# Tuning the side chains of a minibinder against a LON substrate-binding domain

The starting design is a 65-residue, three-helix minibinder, and its target is a LON peptidase substrate-binding domain-containing protein.

Target sequence: MSVRLPLFPLNTVLFPHMPAGLHIFEERYREMIRDCQAQGTSFGIIGIREGLEVGRAAFPFSVGTLAQIHELEALDDGRYDLVVAGASRFRVESLSLSRSYLVGSIRYLQDTRGDEAAIPDLAHRAARAFTEYRAALRNLADETGAEEDEAGLPDDPELLSYLIAASLNVEVNRRQELLEEDSVSGRLRKCLQALRRESVFLTQMLARRDHNIVPVSLN

Starting binder: MIVEFRSNEEDDDEQWGFALYYYIMKELTGMSPLELYKEFARLYEEGRDKLSAVEIALEAYEKAR

A model of the two together, with the target as the first chain:
Amino acid sequence: MSVRLPLFPLNTVLFPHMPAGLHIFEERYREMIRDCQAQGTSFGIIGIREGLEVGRAAFPFSVGTLAQIHELEALDDGRYDLVVAGASRFRVESLSLSRSYLVGSIRYLQDTRGDEAAIPDLAHRAARAFTEYRAALRNLADETGAEEDEAGLPDDPELLSYLIAASLNVEVNRRQELLEEDSVSGRLRKCLQALRRESVFLTQMLARRDHNIVPVSLN
Amino acid sequence: MIVEFRSNEEDDDEQWGFALYYYIMKELTGMSPLELYKEFARLYEEGRDKLSAVEIALEAYEKAR
């Protein structure tokens, strides 16, 4: 079932359930927001493939996320500040340039559970790995609160998988791979792999932090 | 099809940190989504020379709890 959707290309990935803050200043995207407000509709966010940018031209990914506007403020000069939340993922089937902003013919994607029997163990391991990752980051920030009491992680494995994906400081292609993963179990496995890699990197940088060297992550 | 690239964000690091900040601070502070966004944007601008956005989010949590 094909739907026409305004598209907002970004250098990053919006995950389902996750928020993003946007500052809208370019006239074509201010027009897009006005149109969405007038029609009571949303827009989609699609990522830009890293390394294929030439000036103002880029090659977008084909899977994006519907961005539902949660709160919007129109500024005095016609700019907008808004917070969106990711909703359904979609695949772009075709693009139109007839408007000042990009419009796609899209089809919504279905999330699946995957290996249901594996999910409880994967979620437990992912939550633990994420807690260790956050603790390592706090050590780099020189926070000594020594609190075991982390911010409550979601019990829902799907929400957990997207929260972890949104929190990882990895290159956009890796983030896009997480977005394109249809299954909870598959996404948790990918999150675990990424967390292990990032935690090893942070642990090595903590050892070097005693010499005031701050790591440069793959951003 | 090649689409016109648009940089309408401060940078990718800020977006990565905001998702975490929003999740951990929403219940603690009771702030609206826009209040959280504006406060995080302020914190990020003040701290980005020293800390990543995720580190800034975690620091804010520790101070507020």

Helix 1 of the binder lies across the target's P19–H23 strand and neighboring loops. Helix 2 rests on the strands around target E71 and V83, while helix 3 meets the target helix carrying R134, L137 and R138. All structures and binding effects here are computed estimates, and none has been checked by experiment.

Each mutant is built on and compared with the baseline, the best design so far, which at first is the starting design.

## 1. E9G

If the binder takes the change E9G, it is predicted to bind about as strongly as before. Binder E9, in helix 1, has no consistent partner, and glycine only grazes target F25. Removing the acidic side chain apparently costs the interface little, and the baseline stays.

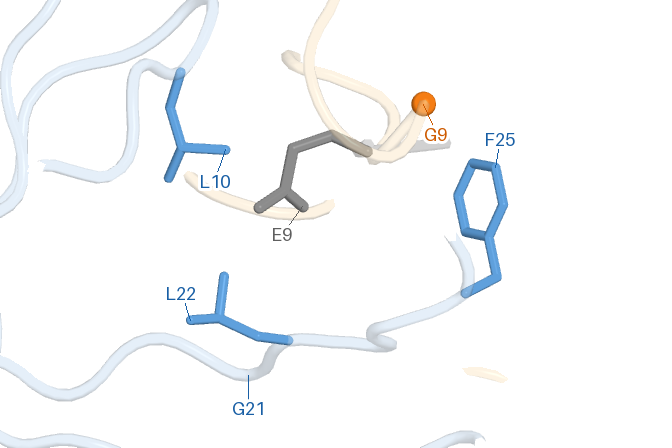
E9G, with the old side chain in gray, the new residue in orange, and target L10, G21, L22 and F25 in blue. The close-ups each come from a single predicted structure, whose polar contacts are dashed; the discussion ignores those that don't recur across predictions.

## 2. R6Y

R6Y leaves predicted affinity about as it is. In the binder's opening loop, R6 touches target F25 and forms a salt bridge with E26, but sits near the positive R28. Tyrosine instead lies against target E26 and Y29. Losing an attraction along with a repulsion may even out, and R6 is retained.

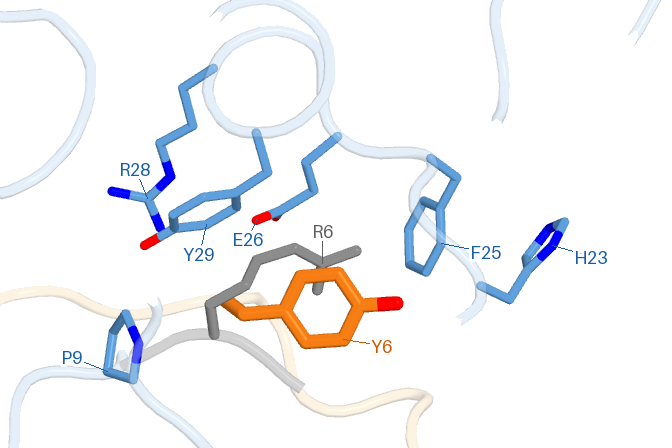
R6Y beside target F25, E26, R28 and Y29.

## 3. A19I

As a variant of the baseline, A19I is a weaker predicted binder. The binder's small A19, in helix 1, rests against target P19. A larger, branched side chain may not fit there, but the mutant has no reliable modeled placement to confirm this. Alanine stays.

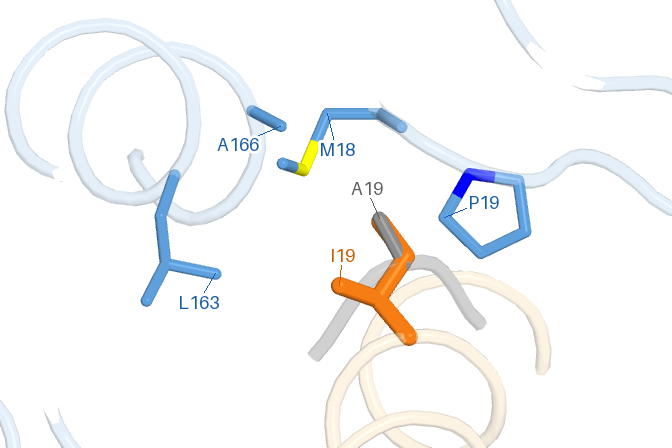
A19I near target M18, P19, L163 and A166.

## 4. F5Y+F18R

It seems that F5Y+F18R is unfavorable to predicted binding, so it is dropped. Binder F5 touches target N11 and I48, while binder F18 covers target P19, A20, G21 and V83. Putting a charge on that nonpolar patch is plausibly costly, but the mutant's position is uncertain and neither change is tested alone.

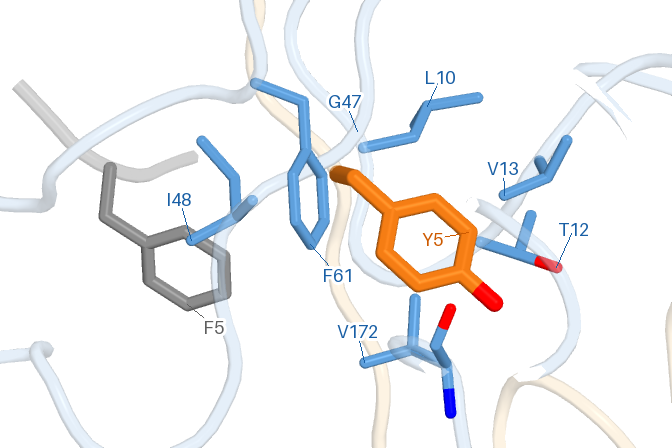
F5Y, laid onto the earlier design's pose, with target L10, T12, V13 and I48.

## 5. D12F+P33V

With D12F+P33V, binding is expected to decrease relative to the baseline, which stands. Binder D12 meets target N11, and binder P33 sits against target E71 and V83. The pair removes both a polar side chain and a proline suited to starting helix 2. Without a dependable model of the complex, either could be responsible.

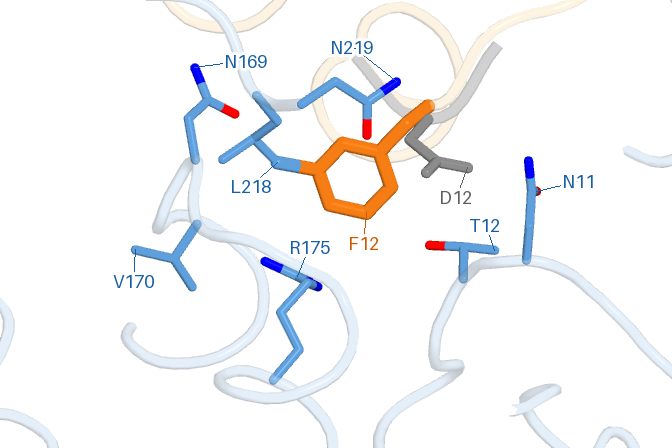
D12F among target N11, T12, N169 and R175.

## 6. R6L+L34Q

Where R6L+L34Q is made, predicted affinity falls, and the pair is set aside. Leucine cannot keep binder R6's salt bridge to target E26. Binder L34 nestles among target E71, L72, E73, D81 and L82, with its backbone hydrogen-bonded to E71. Since position 6 tolerates tyrosine, the polar glutamine is the likelier cause, although it is not isolated and the mutant cannot be placed reliably.

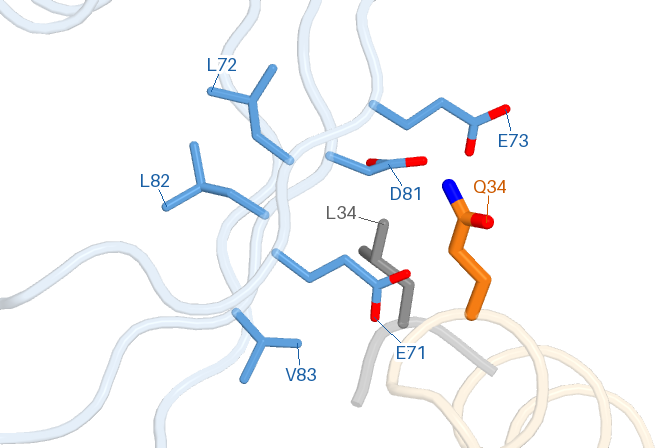
L34Q, overlaid on the earlier design's pose, with target E71–E73 and D81–V83.

## 7. F5L+F18L

If the binder carries F5L+F18L, it is predicted to bind less strongly. Both positions remain hydrophobic, but lose the rings that meet target N11 and I48 and the patch around P19. Shape may therefore matter as well as hydrophobicity, though the new contacts are unclear and the changes cannot be separated. Both phenylalanines stay.

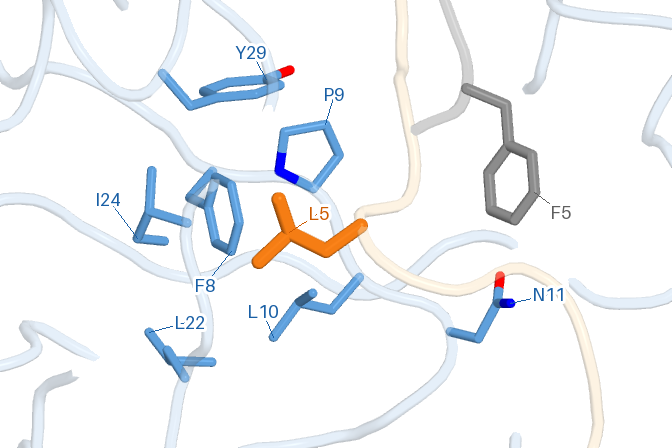
F5L, laid onto the earlier design's pose, near target F8, P9, L10 and N11.

## 8. E9R

E9R leaves computed affinity roughly where it is. Where glutamate had no lasting contact, arginine forms a salt bridge with target E50. Elsewhere, binder E62 approaches the like-charged target E148, and binder Y61 leaves target A151. A new salt bridge need not bring a net gain, and this one is not adopted.

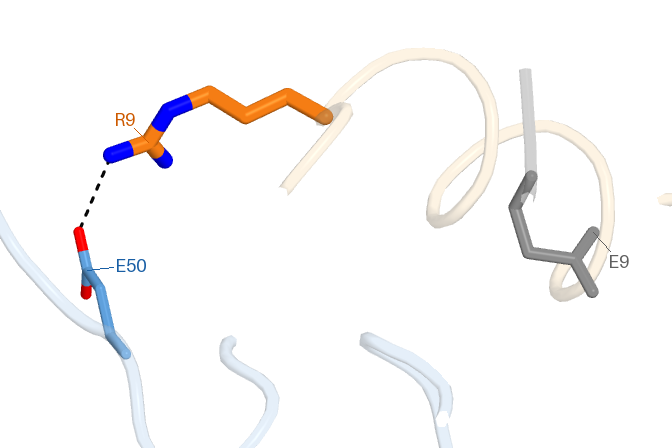
E9R and target E50, with the old binder laid onto the new pose.

## 9. Y37L

Compared with the baseline, Y37L is modeled as a weaker binder and is discarded. Binder Y37 reaches from helix 2 across target G21, L22, D81 and V83. Leucine probably cannot span both strands as the broad ring does, although the mutant yields no trustworthy arrangement to inspect.

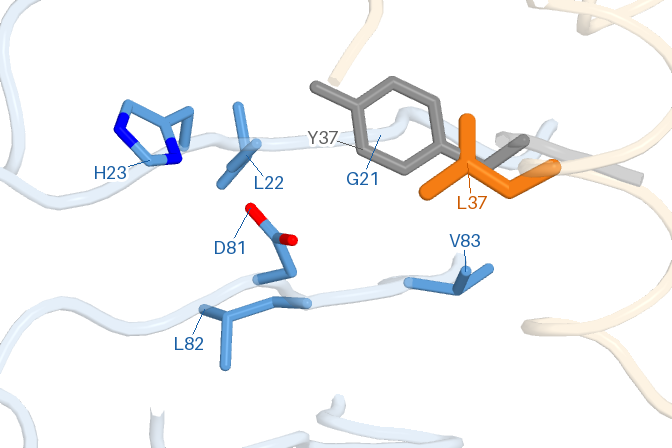
Y37L facing target G21–H23 and D81–V83.

## 10. E9K

Placed in the baseline, E9K seems inconsequential for predicted binding and is not kept. Lysine, like glutamate, finds no stable partner, while binder I2, V3 and L51 lose touch with target A57, P60 and A141, respectively. With glycine, arginine and lysine all neutral, position 9 appears to contribute little.

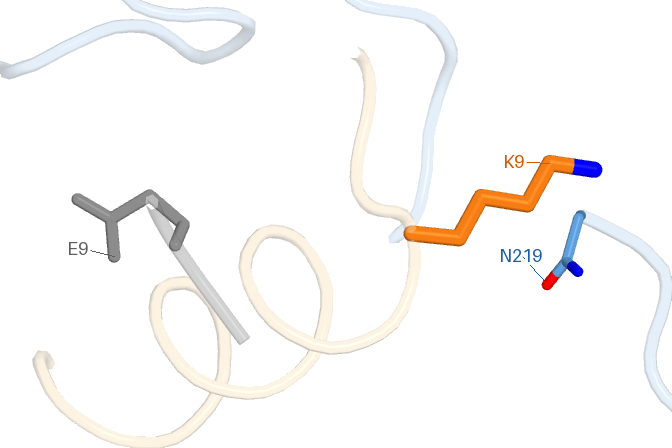
E9K and target N219, with the old binder laid onto the new pose.

## 11. W16R

Once W16R is introduced, binding is expected to increase greatly, and this mutant becomes the baseline. In helix 1, binder W16 simply leans on target N169. Arginine keeps that contact and adds hydrogen bonds to N169 and the backbone of target L168. It also lies against target R175, despite their shared positive charge.

A flexible side chain rich in hydrogen-bond donors probably suits this loop's polar groups better than a bulky ring. Nearby, binder D12 gains a hydrogen bond to target T12 and binder E10 meets target L10, while binder M1, V3 and A19 give up some packing.

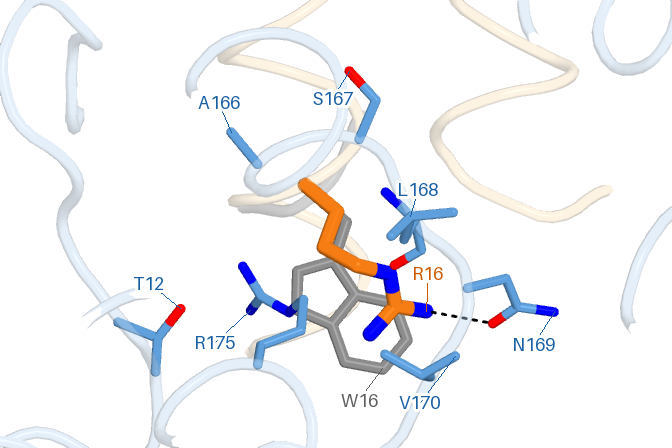
W16R beside target S167, L168, N169 and R175.

## 12. N8W

Where N8W is made, predicted affinity is roughly preserved. In the current baseline, binder N8 touches target F8, L10 and F25. Tryptophan meets target N11 instead, and binder E10 loses target L10. The extra bulk seems only to exchange contacts, so N8 remains.

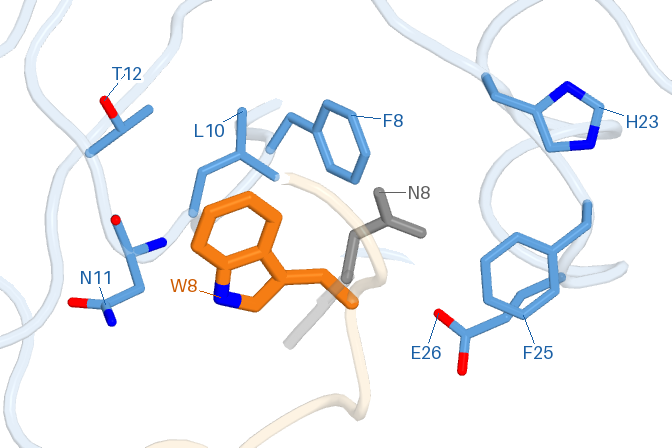
N8W among target F8, L10, N11 and F25.

## 13. Y22L

If Y22L is applied, the binder is predicted to bind far less strongly. Both side chains touch target P19 from helix 1, but contacts disappear in helix 2: binder L34 loses target L72 and E73, and binder Y37 loses target D81. The tyrosine, which is retained, may help seat the neighboring helix. A residue can thus matter more than its own contacts suggest.

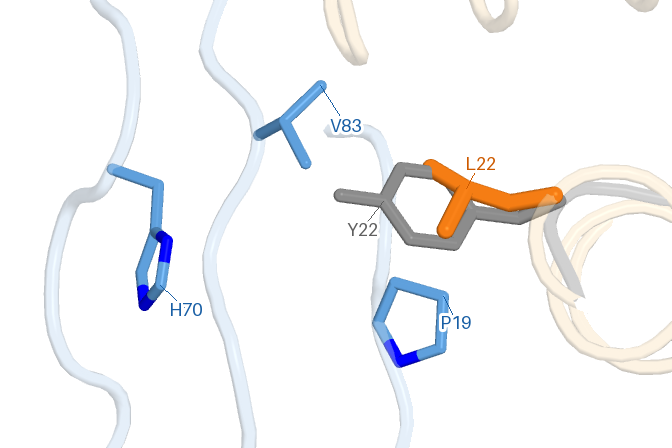
Y22L near target P19, H70 and V83.

## 14. D11E+E14F

D11E+E14F improves predicted affinity and joins W16R in the baseline. Neither original residue engages the target consistently. The longer binder E11 reaches target L10 and N11 and hydrogen-bonds to N11, whereas binder F14 still has no regular partner.

The binder also shifts: its N8 gains a hydrogen bond to target N11, while its E10 and Y37 lose target L10 and D81, respectively. Added reach at position 11 is one possible explanation, but F14 could act indirectly, so the credit belongs to the pair.

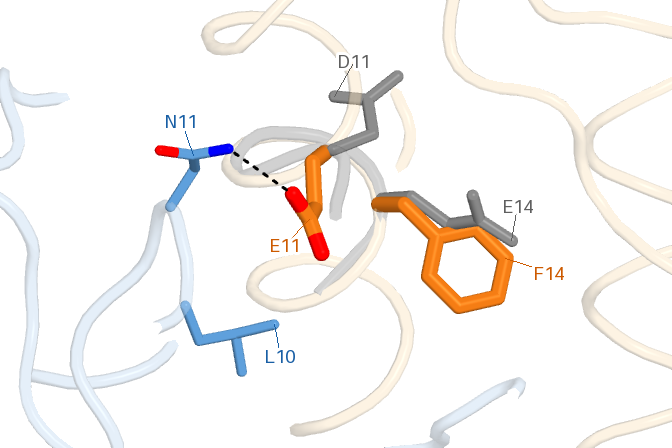
D11E+E14F with target L10 and N11.

## 15. Q15F

As a variant of this baseline, Q15F is a weaker predicted binder and is not kept. Binder Q15 touches target T12 and A20 and hydrogen-bonds to the backbone of G21. Phenylalanine adds target L10 and L22 but cannot make that bond. Binder E11 also loses packing with target N11, and binder F18 with target V83. The wider nonpolar contact apparently fails to repay these losses.

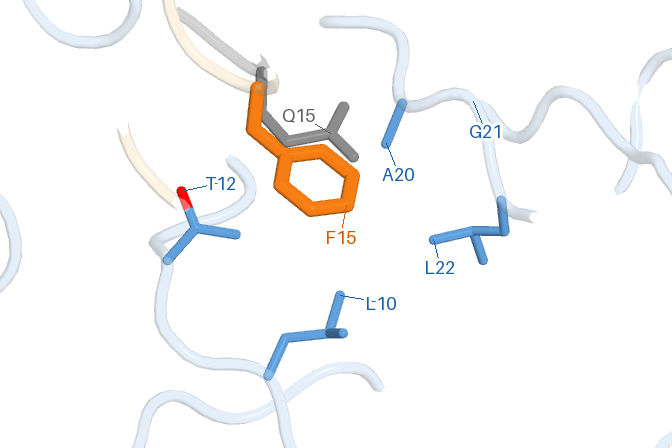
Q15F among target L10, T12, A20, G21 and L22.

## 16. E59K+Y61R

It seems that E59K+Y61R makes little difference to predicted binding, so the baseline holds. In helix 3, binder E59 and Y61 only brush target R138 and D149. Lysine just reaches target E143, while arginine forms a salt bridge with target E148 but approaches the positive R134 and R138. Binder E62 also nears target E148, so attraction and repulsion may cancel.

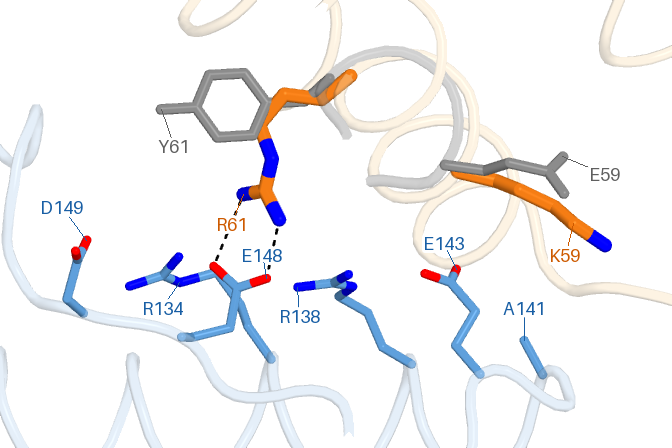
E59K+Y61R beside target R134, R138, E143, E148 and D149.

## 17. E11V+E59Q

With E11V+E59Q, binding is expected to stay about level with the baseline, which is kept. Valine still touches target L10 and N11, but binder positions 8 and 11 lose their hydrogen bonds to N11. Glutamine trades a glancing contact with target R138 for a hydrogen bond to target E143, and binder R65 nears the like-charged R138. Either the N11 bonds are dispensable or the new bond offsets their loss.

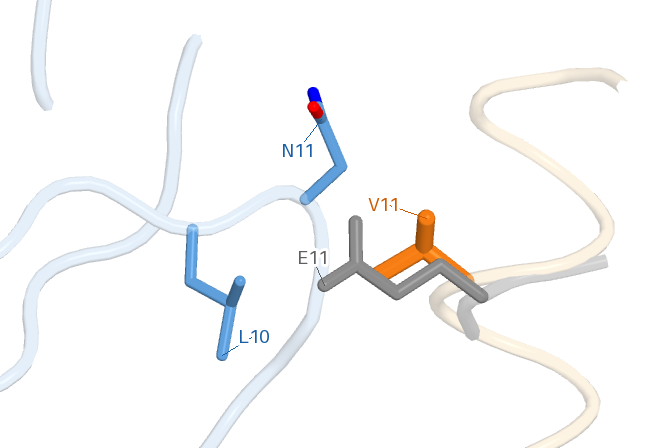
E11V against target L10 and N11.

## What this target wants from a binder

The best design overall is W16R+D11E+E14F. It is predicted to bind far better than the start, and its interface is modeled with confidence.

Final binder: MIVEFRSNEEEDDFQRGFALYYYIMKELTGMSPLELYKEFARLYEEGRDKLSAVEIALEAYEKAR

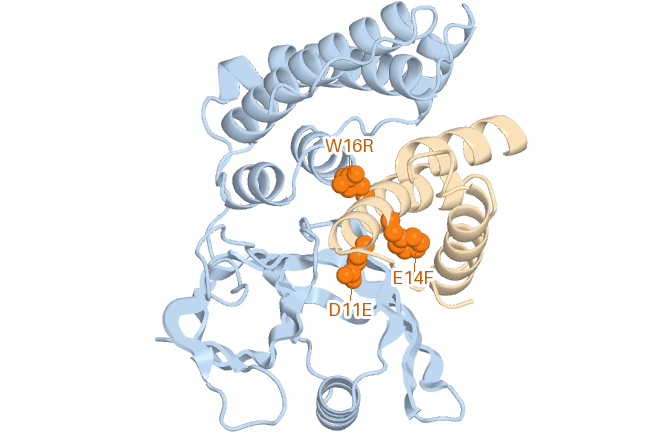
The final complex, with the target in pale blue, the binder in pale orange, and the side chains changed by D11E, E14F and W16R as orange spheres.

The predictions favor hydrogen-bonding side chains in the early part of binder helix 1. The clearest preference is arginine at 16, facing target L168 and N169, along with glutamine at 15 for the backbone of target G21. Binder D12 complements these by bonding to target T12 and R175. Binder E11 and F14 are favored together, although valine at 11 does about as well when accompanied by Q59.

Over the target's strands, the predictions favor aromatic and nonpolar packing, with tyrosines at binder positions 22 and 37 and a small alanine at 19. Binder F18, P33 and L34 also look worth preserving, though their evidence comes only from paired changes.

The models argue against replacing either tyrosine with leucine, putting bulky isoleucine at 19, or trading Q15's hydrogen bond for a ring. Binder positions 6, 8, 9, 59 and 61 appear more forgiving, but the salt bridges added at 9 and 61 bring no clear predicted gain.